Fitting a nanobody to a Nocardia cyclase

This site on a Nocardia cyclase poses a problem of mixed chemistry. Its strands and loops present oily side chains beside polar backbone groups, so a binder must cover the first while making up for the hydrogen bonds to water that the second lose.

Target sequence, possibly a single domain: MTVQVAGDAPGSAASGSAVAITLTPAQESVPGSSNGFTVNNIHDLKVVTPDPTNATVTSASLSGGTVAGTVDTSGGVVTMSVPGPIAGGSTFTLPAETINTTAGTSGSITTTYAGTSYSDPGMTLTSNVQGPLGPLDVPISCYPSPAPTFTTTTIGG

Starting nanobody: QVQLVESGGGLVQPGGSLRLSCAASGFSVSTADMSWVRQAPGEGFEWVSSISFRGTTYDGDSAKGRFTTSRDDAKNTLYLQMSNLQPEDTGVYYCATLKAEGFNYYISSWGQGTQVTVSS

Predicted starting complex, target first:
Amino acid sequence: MTVQVAGDAPGSAASGSAVAITLTPAQESVPGSSNGFTVNNIHDLKVVTPDPTNATVTSASLSGGTVAGTVDTSGGVVTMSVPGPIAGGSTFTLPAETINTTAGTSGSITTTYAGTSYSDPGMTLTSNVQGPLGPLDVPISCYPSPAPTFTTTTIGG
Amino acid sequence: QVQLVESGGGLVQPGGSLRLSCAASGFSVSTADMSWVRQAPGEGFEWVSSISFRGTTYDGDSAKGRFTTSRDDAKNTLYLQMSNLQPEDTGVYYCATLKAEGFNYYISSWGQGTQVTVSS
Repeated sequence: MTVQVAGDAPGSAASGSAVAITLTPAQESVPGSSNGFTVNNIHDLKVVTPDPTNATVTSASLSGGTVAGTVDTSGGVVTMSVPGPIAGGSTFTLPAETINTTAGTSGSITTTYAGTSYSDPGMTLTSNVQGPLGPLDVPISCYPSPAPTFTTTTIGG
Repeated sequence: QVQLVESGGGLVQPGGSLRLSCAASGFSVSTADMSWVRQAPGEGFEWVSSISFRGTTYDGDSAKGRFTTSRDDAKNTLYLQMSNLQPEDTGVYYCATLKAEGFNYYISSWGQGTQVTVSS
């Protein structure tokens, strides 16, 4: 699964000013079945956004979407957690994530999701499936598509 | 490379017990989705029990009340403790793993099996 994201941030900001960055995921689908396995649901979704470059995160919040979540700003990342469950064969939209920051002294504030591949994921979730091996909870790793940079804000006076 | 090697099968009288082992290499059982399945002579595969990557276990109807699935992370081994065995439990017992890449689920490893024979 790949997640498309639209980013919204100012094109420029003064050093030390407040900069809000909003990342809005597109609608996604959960297959009802795949390769002979029935997908009952997905759950425990986790999406990691590294702190934006050249800025200090002051808070984050979630809004909208079709599923409920929480956000944590500790550890140099912004982590969205969505418990689900989200039914197999359905669609969903993750909440938009607003990251509030204080701009640094120079350079550009850039944002991306973590992860570059299935082996280096920025998003994880658990899929509850039924198939030839009985019922199982299976970890799934995802990464962003396209391109890793969602917003850029130039710092300058 | 990933390998699964089942052992612990044998001949047992009805009512007896066996512990099957599934020694894994090339991955850690502590984070794997694994199942026991069996095949009686001339039959298809029957799911016996599963343990999900977080340790949650699921039992098929044939296993409930008699079989316990567990794993030992230090030995990287999956176990099936079978008790009160009956002739209907005769078959080749396999351990298997499930993986996913995105929503593409597949059986990633399958052992060669161990024979369990319950004869009166």

All structures and outcomes here are computed, and none comes from a measurement. Residues are numbered sequentially along each chain, not by an antibody scheme. Every replacement is made in the binder, on the best design so far.

What is the impact of serine 50 to threonine with phenylalanine 103 to leucine? Predicted binding strength falls sharply. The binder's Ser50, in CDR2, hydrogen-bonds to the backbone of target Leu133, while its Phe103, in CDR3, lies against target Met1, Val30, Pro31, Ile42 and Ile140. The variant cannot be placed reliably, and this round cannot separate the added methyl group from the lost ring.

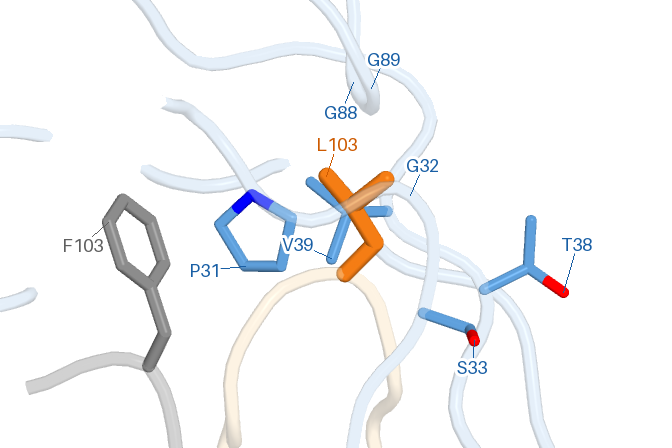
Phenylalanine 103 to leucine is overlaid on the earlier pose near target Pro31 and Val39, with the old side chain gray, the new one orange and target residues blue. Dashes in these pictures mark polar contacts in a single prediction; the text follows the consensus of the predictions, so the two can differ.

Does alanine 100 to phenylalanine raise, lower or preserve binding? It lowers predicted binding greatly. This CDR3 alanine only grazes target Val138, Pro139 and Ile140, and with phenylalanine no dependable complex emerges. A light contact apparently need not mean room for a ring.

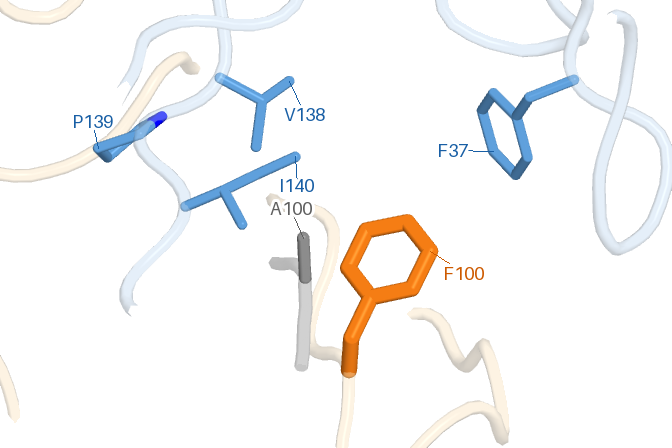
Alanine 100 to phenylalanine is overlaid on the earlier pose near target Val138, Pro139 and Ile140.

Could aspartate 33 to glutamine with serine 35 to proline weaken the interaction? Yes, it is predicted to weaken it severely. In the binder's CDR1, Asp33 rests against target Leu136 and Val138, and Ser35 hydrogen-bonds to the backbone of target Leu133. The new contacts are uncertain. Proline lacks the hydroxyl and may distort the binder's backbone, but either replacement could be responsible.

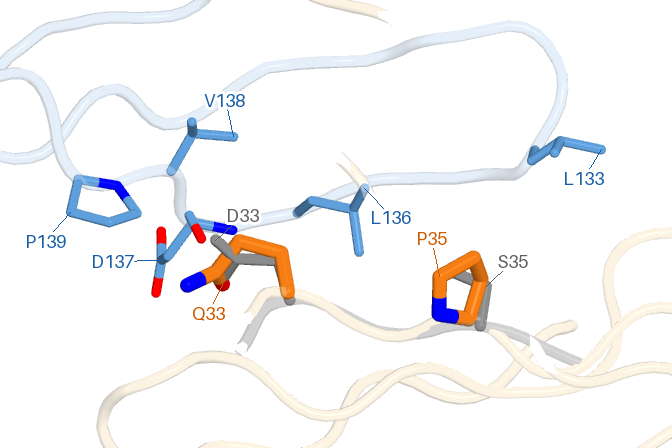
Aspartate 33 to glutamine and serine 35 to proline appear with target Leu133, Leu136 and Val138.

Does the variant with serine 50 to arginine and threonine 97 to glutamate bind less well than the best design so far? Yes, far less well in the prediction, which finds no convincing pose. Binder Ser50 sits against target Leu133 and Leu136, while Thr97 in CDR3 just brushes that same Leu133. Both replacements bring larger, charged groups toward oily side chains, a plausible cost for either.

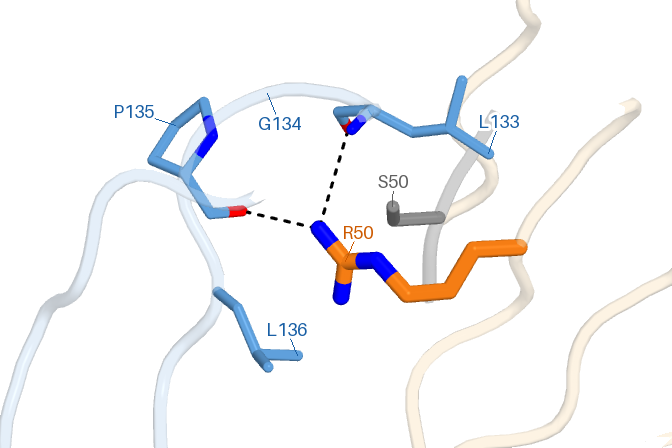
Serine 50 to arginine appears with target Leu133 through Leu136.

What would you expect phenylalanine 53 to serine with glycine 102 to tyrosine to do to binding? The computed effect is a large weakening. The CDR2 phenylalanine covers target Thr126 and Asp137 through Pro139, and the CDR3 glycine skims target Met1, Tyr118, Ile140 and Ser141. Without a trustworthy pose, lost coverage and added crowding both remain possible causes.

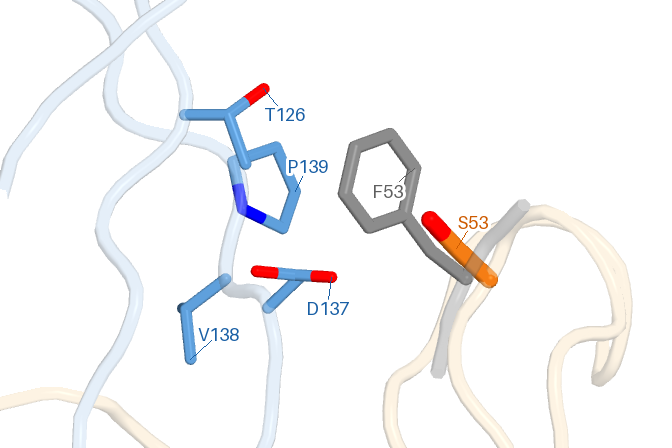
Phenylalanine 53 to serine is overlaid on the earlier pose near target Thr126 and Pro139.

Can aspartate 33 to leucine with phenylalanine 53 to glutamine be regarded as beneficial? No, it is predicted to be highly detrimental. Both original residues touch target Val138, and where their successors sit is unresolved. Losing the binder's Phe53 again accompanies a setback, which hints that the ring matters, although neither round isolates it.

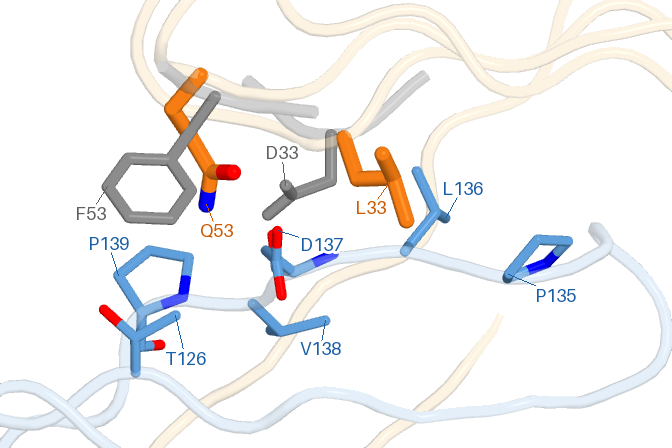
Aspartate 33 to leucine and phenylalanine 53 to glutamine are overlaid on the earlier pose near target Leu136 through Pro139.

How does leucine 98 to phenylalanine affect binding strength? Modelled strength drops steeply. This CDR3 leucine nestles among target Phe37, Leu136 and Val138, whereas the variant finds no reliable fit. Both side chains are hydrophobic, so size or shape is the likely difficulty.

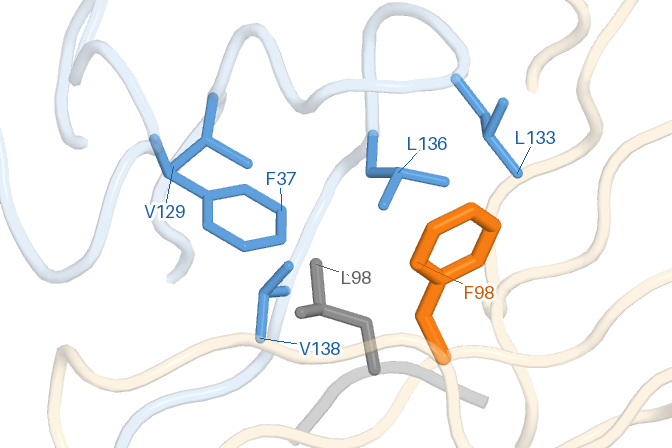
Leucine 98 to phenylalanine appears with target Phe37, Leu136 and Val138.

Is binding raised, lowered or preserved by serine 52 to arginine? Predicted binding is much lower. The CDR2 serine hydrogen-bonds to the backbone of target Asp137. Arginine could in principle pair with that acidic side chain, yet no credible pose results. It is probably too long to substitute for a close-range serine bond.

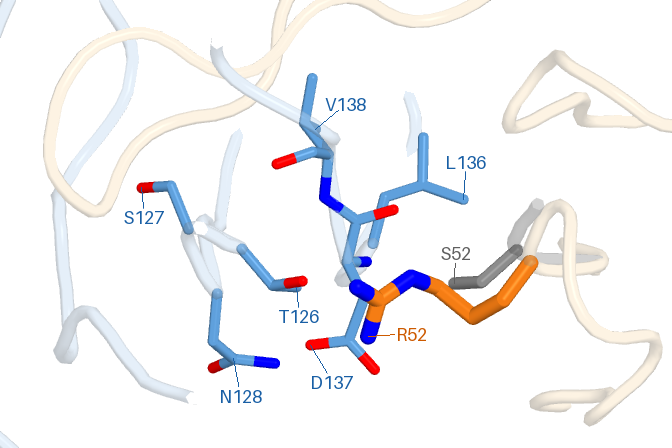
Serine 52 to arginine is overlaid on the earlier pose near target Asn128 and Asp137.

Could isoleucine 51 to leucine with arginine 54 to serine weaken the interaction? That is unlikely, as the pair is predicted to strengthen it, and both CDR2 replacements are carried forward. Binder position 51 scarcely reaches target Leu136 before or after. Binder Arg54 forms a salt bridge with target Asp44 and a hydrogen bond with target Thr126, while the serine merely grazes target Asp137.

Elsewhere, binder Ser50 gains a hydrogen bond to the backbone of target Pro135, and binder Tyr58 gains one to target Asn128 along with contact to target Leu136. The smaller residue may let CDR2 settle more closely, outweighing the lost salt bridge.

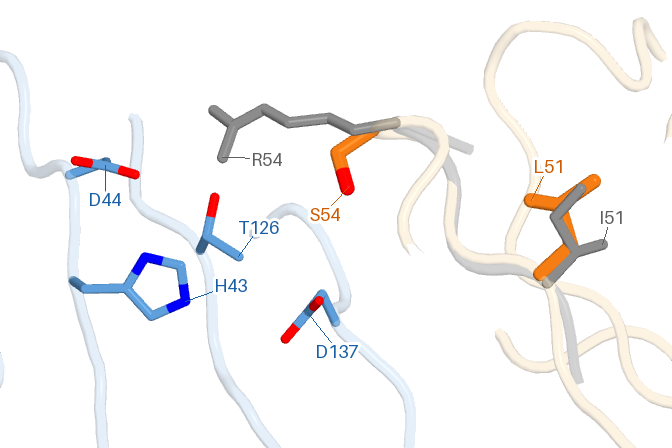
Arginine 54 to serine and isoleucine 51 to leucine appear with target Asp44, Thr126 and Asp137.

Does the tyrosine 105 to tryptophan variant bind less well than the best design so far? Yes, it is modelled to bind far less well. This CDR3 tyrosine is surrounded by target Ser34, Phe37, Val39, Val129 and Ile140, and hydrogen-bonds to target Ser127. Tryptophan is bulkier and has no hydroxyl, which may be why the variant lacks a well-defined placement.

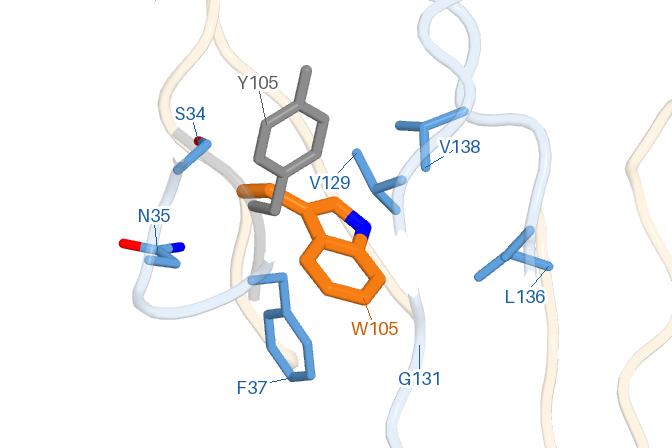
Tyrosine 105 to tryptophan appears with target Ser34, Phe37 and Val129.

What, if anything, should aspartate 33 to lysine do to binding? It is expected to weaken it greatly. The aspartate lies against target Leu136 and Val138, and the lysine's contacts cannot be assigned with confidence. A long, positively charged side chain seems poorly suited to this nonpolar spot.

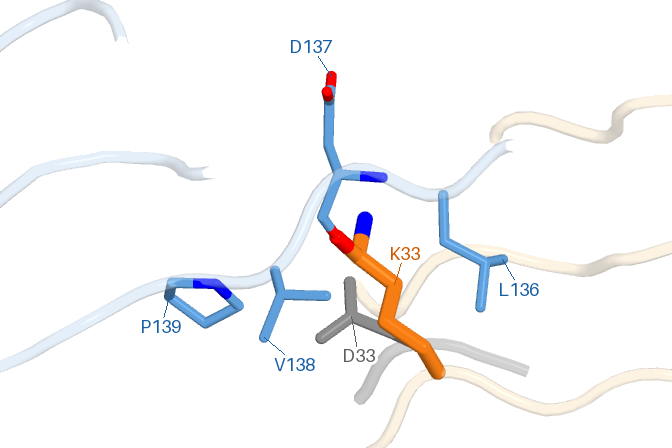
Aspartate 33 to lysine appears with target Leu136 through Pro139.

Can tyrosine 58 to histidine be considered helpful for engaging the target? No, it is predicted to be detrimental. The CDR2 tyrosine hydrogen-bonds to target Asn128 and Asp137 and lies along target Pro135 through Asp137. Histidine keeps only the proline contact, probably because it cannot reach as far.

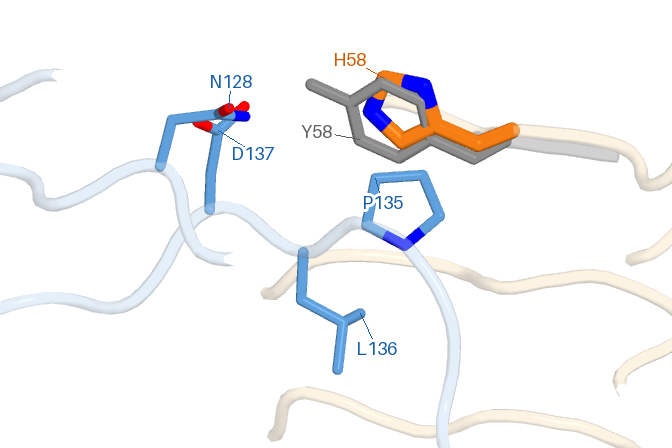
Tyrosine 58 to histidine appears with target Asn128, Pro135 and Asp137.

What impact does changing leucine 51 to isoleucine have? Predicted binding strength is about the same, so the best design so far keeps leucine. Either residue hardly meets target Leu136, although binder Tyr58 loses its contact there. Since this restores the original residue, the earlier gain appears to come from arginine 54 to serine.

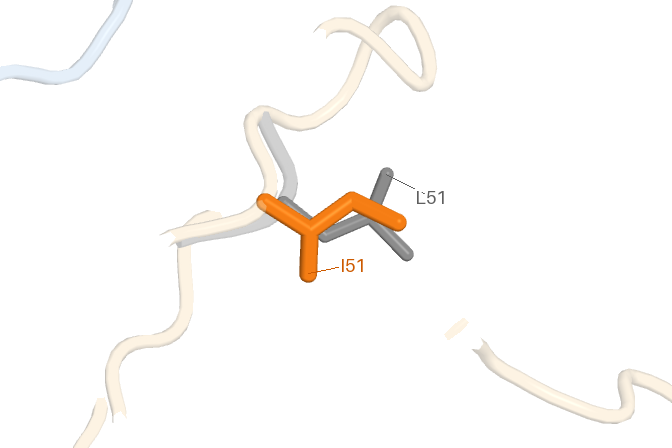
Leucine 51 to isoleucine appears with no target residue close enough to draw.

Does aspartate 33 to serine raise, lower or preserve binding? It raises predicted binding, and the serine is carried forward. The aspartate's contacts with target Leu136 and Val138 give way to a hydrogen bond with the backbone of target Asp137, and binder Phe103 regains contact with target Val30. A small, neutral hydroxyl plausibly satisfies the backbone without burying a charge. That reading fits the poor showing of lysine, and of the pairs containing the larger glutamine and leucine.

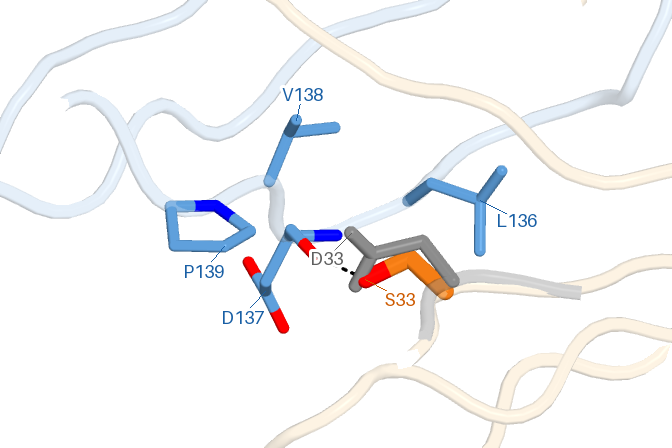
Aspartate 33 to serine appears with target Leu136, Asp137 and Val138.

Could serine 50 to threonine, on its own, weaken the interaction? Yes, the predicted loss is large. Threonine keeps the hydrogen bonds to the backbone of target Leu133 and Pro135 and the contact with target Leu136. Binder Ser33 and Glu101 even gain contacts with target Leu136 and Tyr118, respectively. The contacts do not explain this result, but it suggests that threonine could have contributed to the first round's loss.

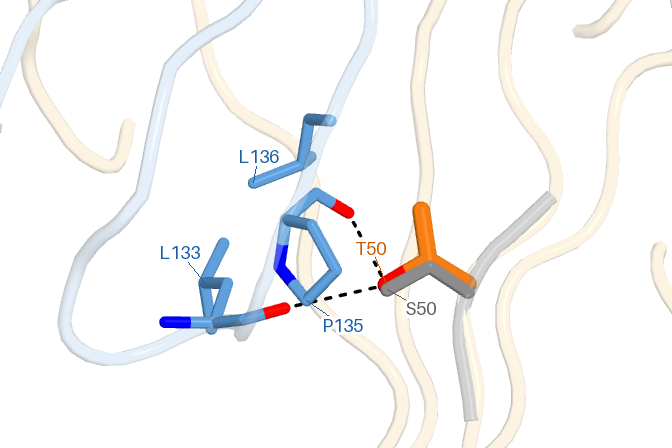
Serine 50 to threonine appears with target Leu133, Pro135 and Leu136.

Does the variant with serine 35 to methionine and alanine 96 to tryptophan bind less well than the best design so far? Yes, its computed binding is weaker. Binder Ser35 and Ala96 both touch target Leu133, the serine also bonding to its backbone, and neither new residue holds a consistent target contact. The binder's framework Trp47 loses its own bond to that backbone and trades target Gly134 and Pro135 for Pro132, while binder Ser33 and Ser52 pick up target Leu136. The added bulk may displace the target loop, though the two effects cannot be separated.

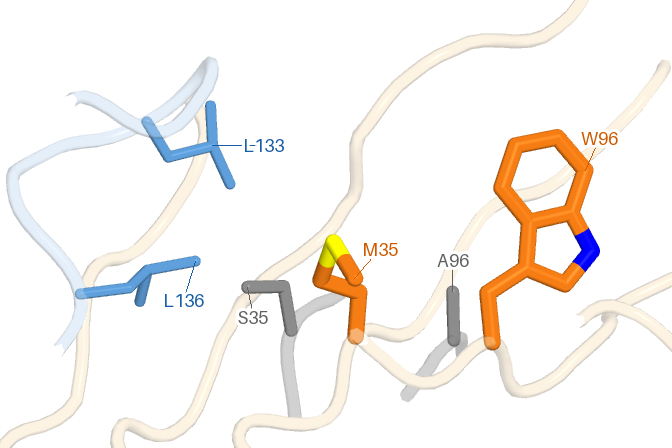
Serine 35 to methionine and alanine 96 to tryptophan appear with target Leu133 and Leu136.

The best design overall carries aspartate 33 to serine, isoleucine 51 to leucine and arginine 54 to serine. It is predicted to bind far better than the starting nanobody, with a confidently modelled interface.

Final nanobody: QVQLVESGGGLVQPGGSLRLSCAASGFSVSTASMSWVRQAPGEGFEWVSSLSFSGTTYDGDSAKGRFTTSRDDAKNTLYLQMSNLQPEDTGVYYCATLKAEGFNYYISSWGQGTQVTVSS

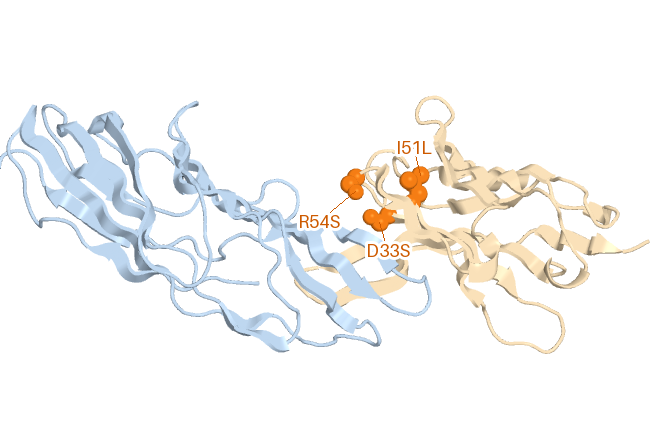
The whole final complex shows the target in pale blue, the binder in pale orange and the side chains that differ from the start as orange spheres.

Against this target, the predictions favor small hydroxyl side chains along the backbone from target Leu133 to Asp137, supplied by binder serines 33, 35, 50 and 52. They prefer serine to a salt-bridging arginine at binder position 54, favor tyrosine's reach at 58, and accept leucine or isoleucine at 51.

The favored design also covers the target's oily groups. Binder Val37, Trp47, Ala96, Ile107 and Trp110 surround target Leu133, while binder Phe53, Leu98, Phe103 and Tyr105 cover the neighboring surface, with the clearest evidence for keeping leucine at 98 and tyrosine at 105. The predictions argue against larger rings at binder positions 98 and 105, a ring at 100, long charged side chains at 33 and 52, and even one extra methyl group at 50.